# Mutating an antibody against a pyridoxamine 5'-phosphate oxidase family protein

The target is a pyridoxamine 5'-phosphate oxidase family protein from Candidatus Avoscillospira: MRRADREIGDVTQKMEVLRRCKVVHLAMVDGQGLYSLPLSFGCQVEGERLTLYLHSAKEGRKVDILRAGCQVGFSMVSAAALAEGKTPCSYSCHYESLVGSGWAEEVTDAEEKCRALGAILRHQAGVDADFTEAMAESVAVFRIRVTELTGKARR

The starting antibody Fv, with heavy (HC) and light (LC) chains each numbered sequentially, is: VH: QVHLVQSGAEVKEPGSSVTVSCKASGGTFSTLVISWVRQAPGQGLEWMGGIIRIFDMTTSAQRFQGRVTFTADESTTTVYMDLSSLRSDDTAVYYCARVGSIYDEKKLPLGAYVFLSWGQGTLVTVSS VL: EIVMTQSPATLSLSSGERATLSCRASRSVRNALAWYQQKPGQAPRLLIYDASNRATGFSARFAGSGSGTEFTLTISSLQSEDSAIYYCQQSVEKLDFTFGQGTKVEIK

All structures and binding effects described here come from computational prediction, not laboratory measurement.

## Mutant 1

Q: How do I to W at HC position 54 and M to T at HC position 57 change binding?

A: They sharply erode predicted binding. In CDR-H2, HC I54 rests against target H55 and Q124, and HC M57 against target F131 and M135. The mutant cannot be placed reliably, but tryptophan may crowd its site while threonine gives up hydrophobic reach. The starting design remains the current lead.

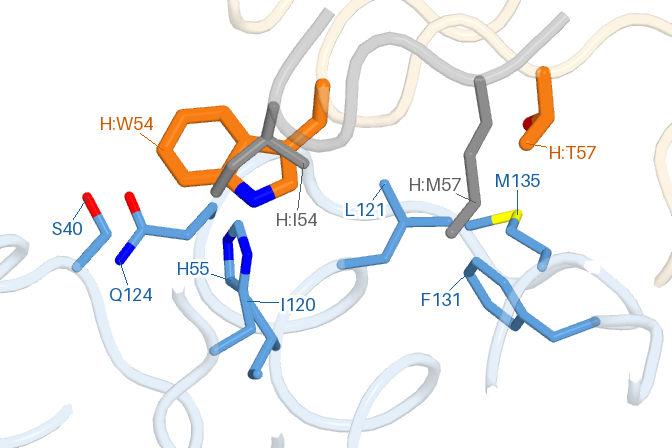
HC I54 to W and M57 to T near target H55, Q124, F131 and M135, with old side chains gray, new ones orange and target residues blue. Only one of the repeated predictions is pictured each time, with dashes for its possible hydrogen bonds; only those that persist from model to model count as bonds in the text.

## Mutant 2

Q: What verdict describes binding after F to L at HC position 55 and Y to N at HC position 103?

A: Decline, predicted to be large. HC F55 sits among target H55, L117, I120 and F131, whereas HC Y103 in CDR-H3 only grazes target R122 and G126. No dependable complex emerges, plausibly because that mostly hydrophobic patch loses its aromatic partner.

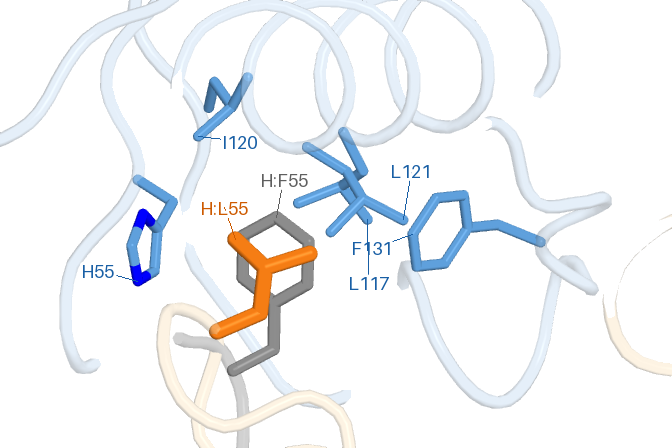
HC F55 to L, with target H55, L117, I120 and F131.

## Mutant 3

Q: Are V to A at HC position 33 and P to D at HC position 109 positive, negative or null for affinity?

A: Strongly negative in prediction, with no clear binding mode. HC V33 in CDR-H1 touches target V127, which alanine may not reach. HC P109 in CDR-H3 meets target R122 through packing and a backbone hydrogen bond. Aspartate could complement that charge but sacrifices proline's rigidity.

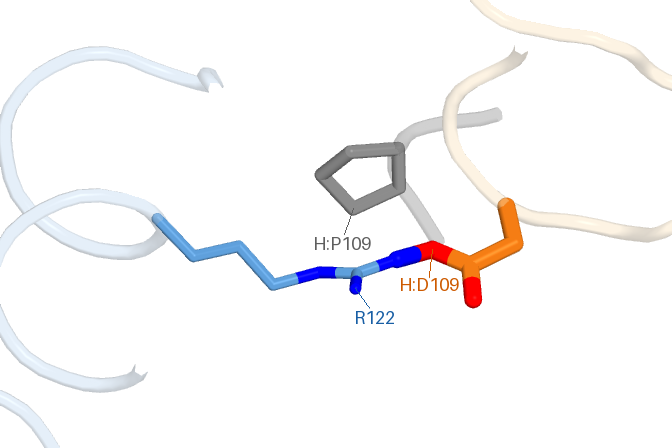
HC P109 to D, with target R122.

## Mutant 4

Q: Would you expect I to R at HC position 54 and F to Y at HC position 55 to loosen the antibody's hold?

A: Yes, the modelled hold loosens greatly, and the new contacts are uncertain. The original pair covers target H55, L117, I120, Q124 and F131. Burying a charge and a hydroxyl there may cost favorable interactions with water.

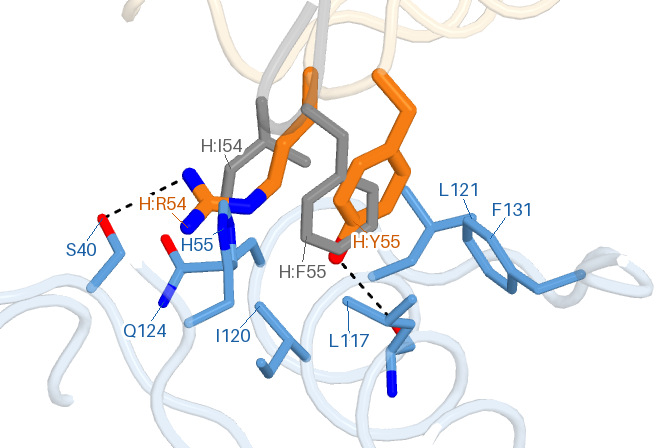
HC I54 to R and F55 to Y, with target H55, L117, I120, Q124 and F131.

## Mutant 5

Q: What do F to L at HC position 55 and M to F at HC position 57 do to binding?

A: They severely weaken computed binding, leaving no trustworthy structure. Both original residues touch target F131. Their replacements are still hydrophobic, which suggests that shape and ring placement matter too.

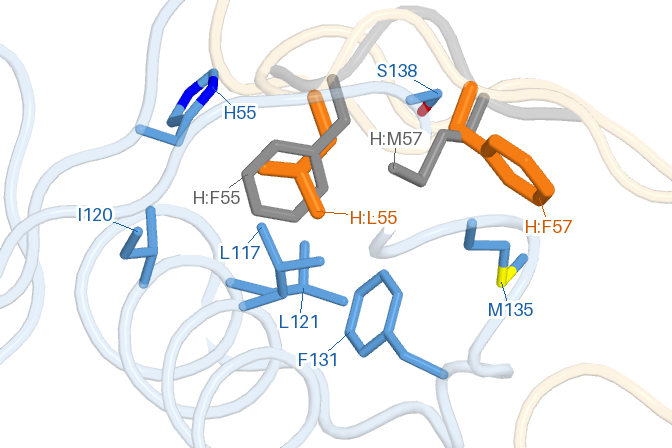
HC F55 to L and M57 to F, with target L117, I120, F131 and M135.

## Mutant 6

Q: What follows from V to I at HC position 33 and K to N at LC position 94?

A: Decline, and a steep one in prediction. LC K94 in CDR-L3 lies along target D128 and A129 and forms a salt bridge with target D130, which neutral asparagine cannot do. Isoleucine may also crowd target V127, though no reliable structure is available to show it.

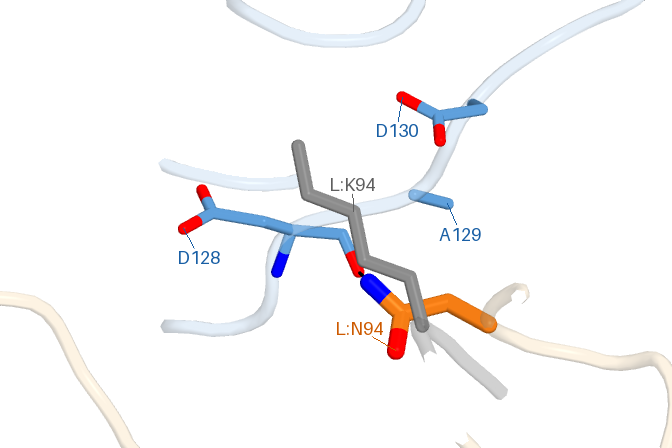
LC K94 to N, with target D128, A129 and D130.

## Mutant 7

Q: Do T to E at HC position 31 and S to L at HC position 101 rate as positive, negative or null?

A: Very negative for expected affinity, and the antibody's placement is unresolved. HC T31 in CDR-H1 contacts target Q124, and HC S101 in CDR-H3 hydrogen-bonds to the backbone of target G126. Leucine lacks serine's hydroxyl, and glutamate may bring an unpartnered charge.

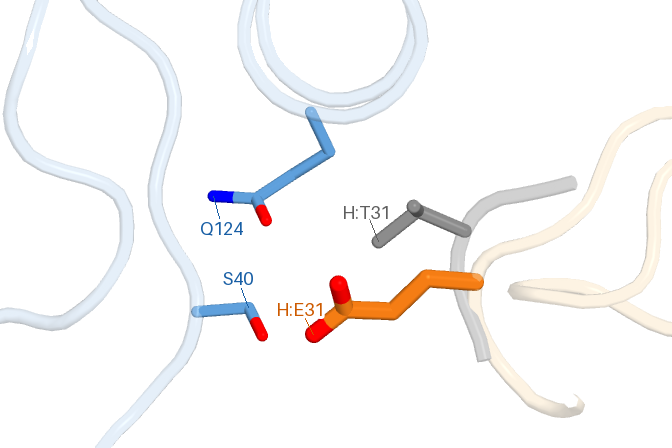
HC T31 to E, with target S40 and Q124.

## Mutant 8

Q: Would F to V at HC position 55 and L to T at LC position 95 loosen the hold?

A: Yes, the predicted hold is far looser, with no convincing arrangement. Valine is probably too short to span the patch around target L117 and F131. Threonine also offers less nonpolar surface where LC L95 meets target A129.

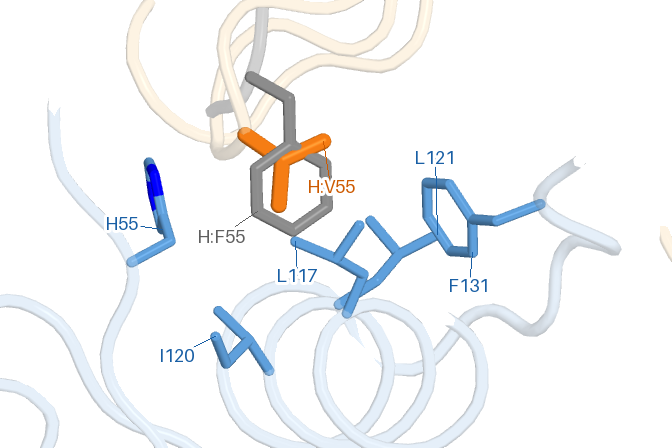
HC F55 to V, with target H55, L117, I120 and F131.

## Mutant 9

Q: How do T to I at HC position 31 and L to D at HC position 108 change binding?

A: They boost predicted binding, and this mutant becomes the current lead. HC L108 in CDR-H3 has no steady partner, whereas aspartate forms a salt bridge with target R19. HC I31 only brushes target Q124 and A125, so the charge pair seems the likelier cause, though neither mutation is tested alone. Elsewhere, HC T59 gains contact with target M135, and LC L95 shifts from target A129 to D130.

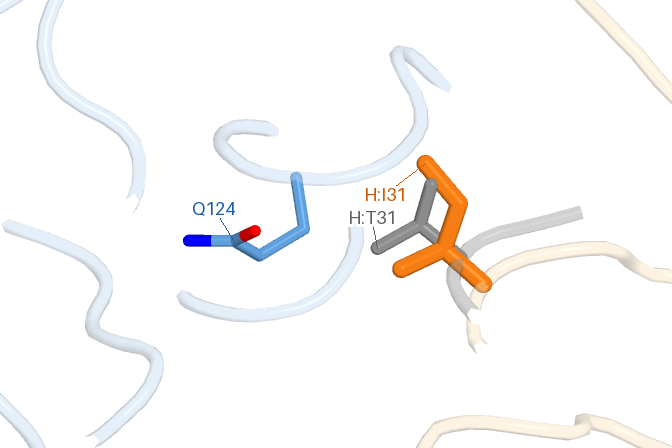
HC T31 to I, with target Q124.

## Mutant 10

Q: Which word sums up V to I at HC position 99 with D to L at HC position 108?

A: Decline, as computed against the current lead. In CDR-H3, HC I99 fits more closely against target V127 than valine does. HC L108 touches target R19 but cannot keep the salt bridge, supporting the idea that the charge pair helps here.

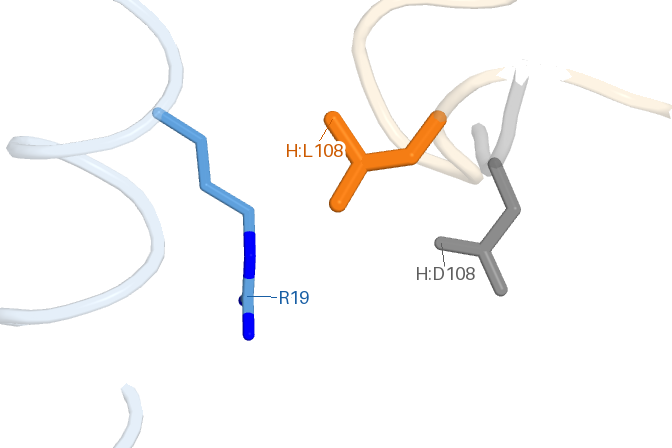
HC D108 to L, with target R19.

## Mutant 11

Q: Are F to H at HC position 55 and T to F at HC position 59 positive, negative or null for affinity?

A: Strongly negative, as modelled. HC H55 keeps phenylalanine's neighbors and adds hydrogen bonds to target H55 and the target L117 backbone. HC F59 in CDR-H2 reaches target F131 as well as M135. These local gains do not explain the drop, which may reflect burial of a more polar ring or loss of the salt bridge between HC D108 and target R19.

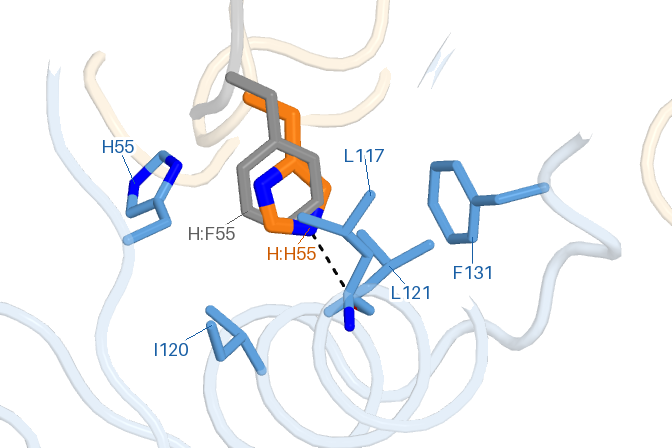
HC F55 to H, with target H55, L117, I120 and F131.

## Mutant 12

Q: Would you expect I to L at HC position 54 and Y to N at HC position 113 to loosen the hold?

A: No, they tighten the predicted hold, and both join the current lead. HC L54 retains target H55 and Q124, adds target I120 and L121, and hydrogen-bonds through its backbone to target H55. Leucine's different branching may suit this helical surface. In CDR-H3, HC N113 trades tyrosine's contact with target V127 for packing against target D128 and a hydrogen bond to its backbone.

The antibody also shifts, which further blurs the credit. HC Y103 now lies against target R19 and HC L110 against target R122 and G126, while HC D108 loses its salt bridge.

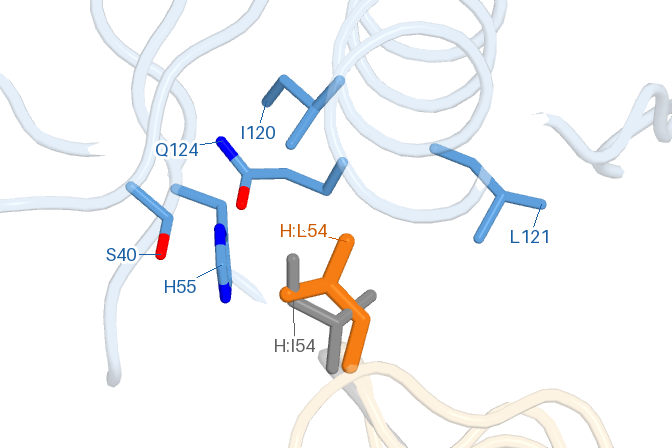
HC I54 to L, with target H55, I120, L121 and Q124.

## Mutant 13

Q: What do T to Q at HC position 58 and K to G at LC position 94 do to binding?

A: They leave computed binding about as it is, so the current lead stays. HC position 58 in CDR-H2 makes no lasting contact either way. Glycine gives up lysine's salt bridges with target D128 and D130, and HC Y103 loses its hydrogen bond to target R19. The contacts do not explain this tolerance, but those bridges may contribute little overall.

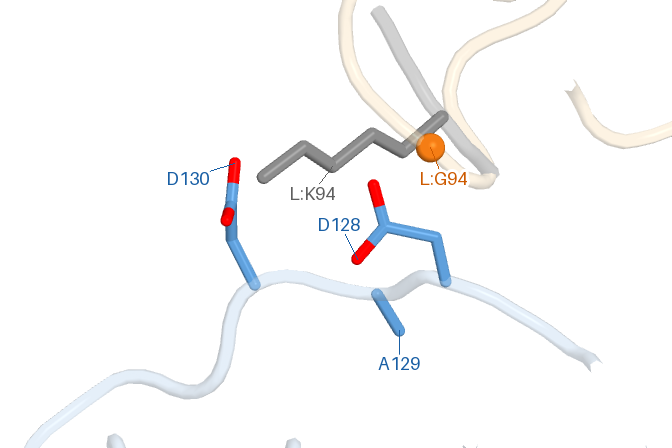
LC K94 to G, with target D128, A129 and D130.

## Mutant 14

Q: What comes of F to S at HC position 55 and K to M at LC position 94?

A: Decline, predicted to be severe, with no credible complex. Small, polar serine is unlikely to cover target L117, I120 and F131, and methionine has no charge for target D128 and D130. Since mutant 13 tolerates losing the lysine, the missing ring is the stronger suspect.

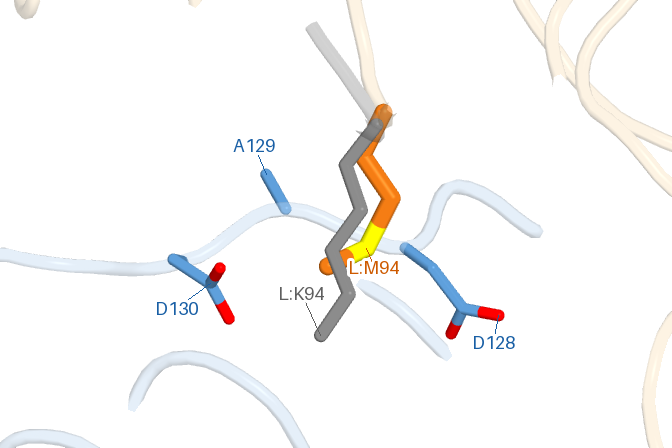
LC K94 to M, with target D128, A129 and D130.

## Mutant 15

Q: Do G to K at HC position 100 and Y to F at HC position 103 rate as positive, negative or null?

A: Roughly null for predicted affinity, and neither is kept. In CDR-H3, HC K100 merely skims the target around G126 and V127, much as glycine does. Lacking the hydroxyl, HC F103 loses its hydrogen bond and packing with target R19. That interaction may be minor, or offset by HC I31 settling against target A125.

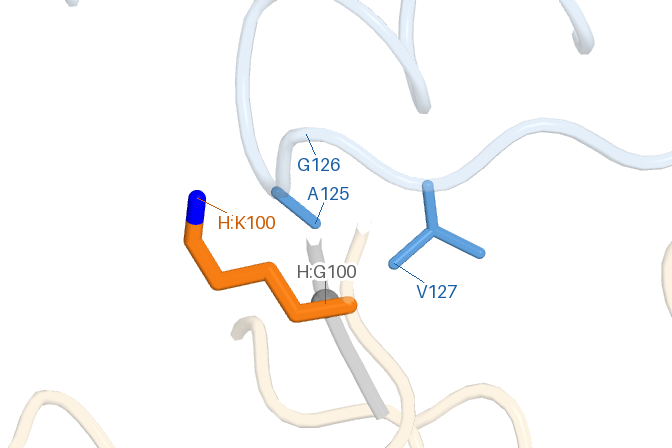
HC G100 to K, with target A125, G126 and V127.

## Mutant 16

Q: Would V to I at HC position 33 and N to Y at HC position 113 loosen the hold?

A: Yes, the modelled hold loosens greatly. HC Y113 keeps the hydrogen bond to the target D128 backbone and adds target V127, but HC I33 makes only glancing contact where valine sits against target V127. Packing also disappears between HC I52 and target L121, HC L54 and target H55, and HC V99 and target V127. The added bulk may push these neighbors out of place.

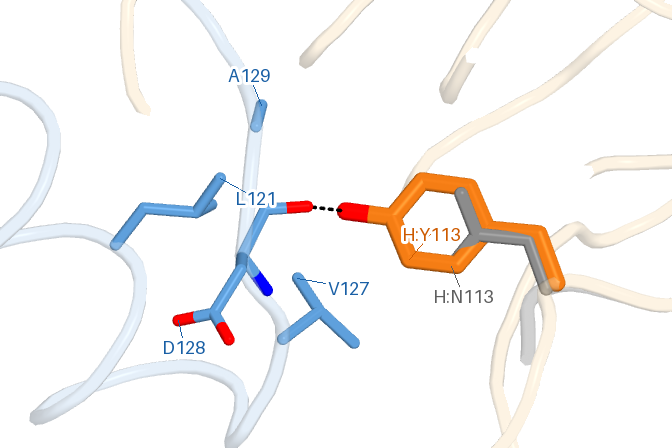
HC N113 to Y, with the old binder overlaid on the new pose beside target L121, V127, D128 and A129.

## The overall best design

Mutant 12 is the best, with far better predicted binding than the start. Its mutations are all in the HC: T to I at position 31, I to L at position 54, L to D at position 108 and Y to N at position 113.

Its sequence is: VH: QVHLVQSGAEVKEPGSSVTVSCKASGGTFSILVISWVRQAPGQGLEWMGGIIRLFDMTTSAQRFQGRVTFTADESTTTVYMDLSSLRSDDTAVYYCARVGSIYDEKKDPLGANVFLSWGQGTLVTVSS VL: EIVMTQSPATLSLSSGERATLSCRASRSVRNALAWYQQKPGQAPRLLIYDASNRATGFSARFAGSGSGTEFTLTISSLQSEDSAIYYCQQSVEKLDFTFGQGTKVEIK

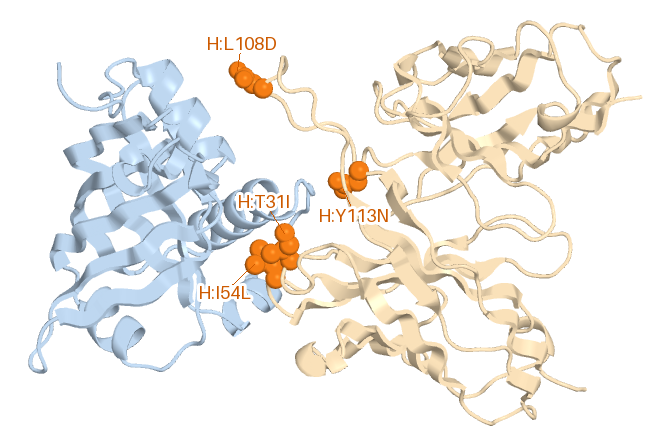
The whole final complex, with the target pale blue, the binder pale orange and side chains that differ from the start as orange spheres.

## What this target wants from a binder

The predictions favor a hydrophobic CDR-H2, with HC I52, L54, F55 and M57 covering target H55, L117, I120, L121, F131 and M135. Along the target loop from G126 to D128, they favor compact side chains: HC V33 and V99 for packing, and HC S101 and N113 for hydrogen bonds to the backbone.

Charge pairs appear to depend on context. HC D108 seems useful while it reaches target R19, but the best design lacks that bridge. LC K94 complements target D128 and D130, yet one mutant loses it at little predicted cost.

Because mutations come in pairs, lessons about single positions remain inferences. The predictions argue most consistently against replacing HC F55, since every mutant with L, Y, V, H or S there fares far worse. They also discourage W or R at HC position 54, T or F at HC position 57, and either shrinking or enlarging HC V33.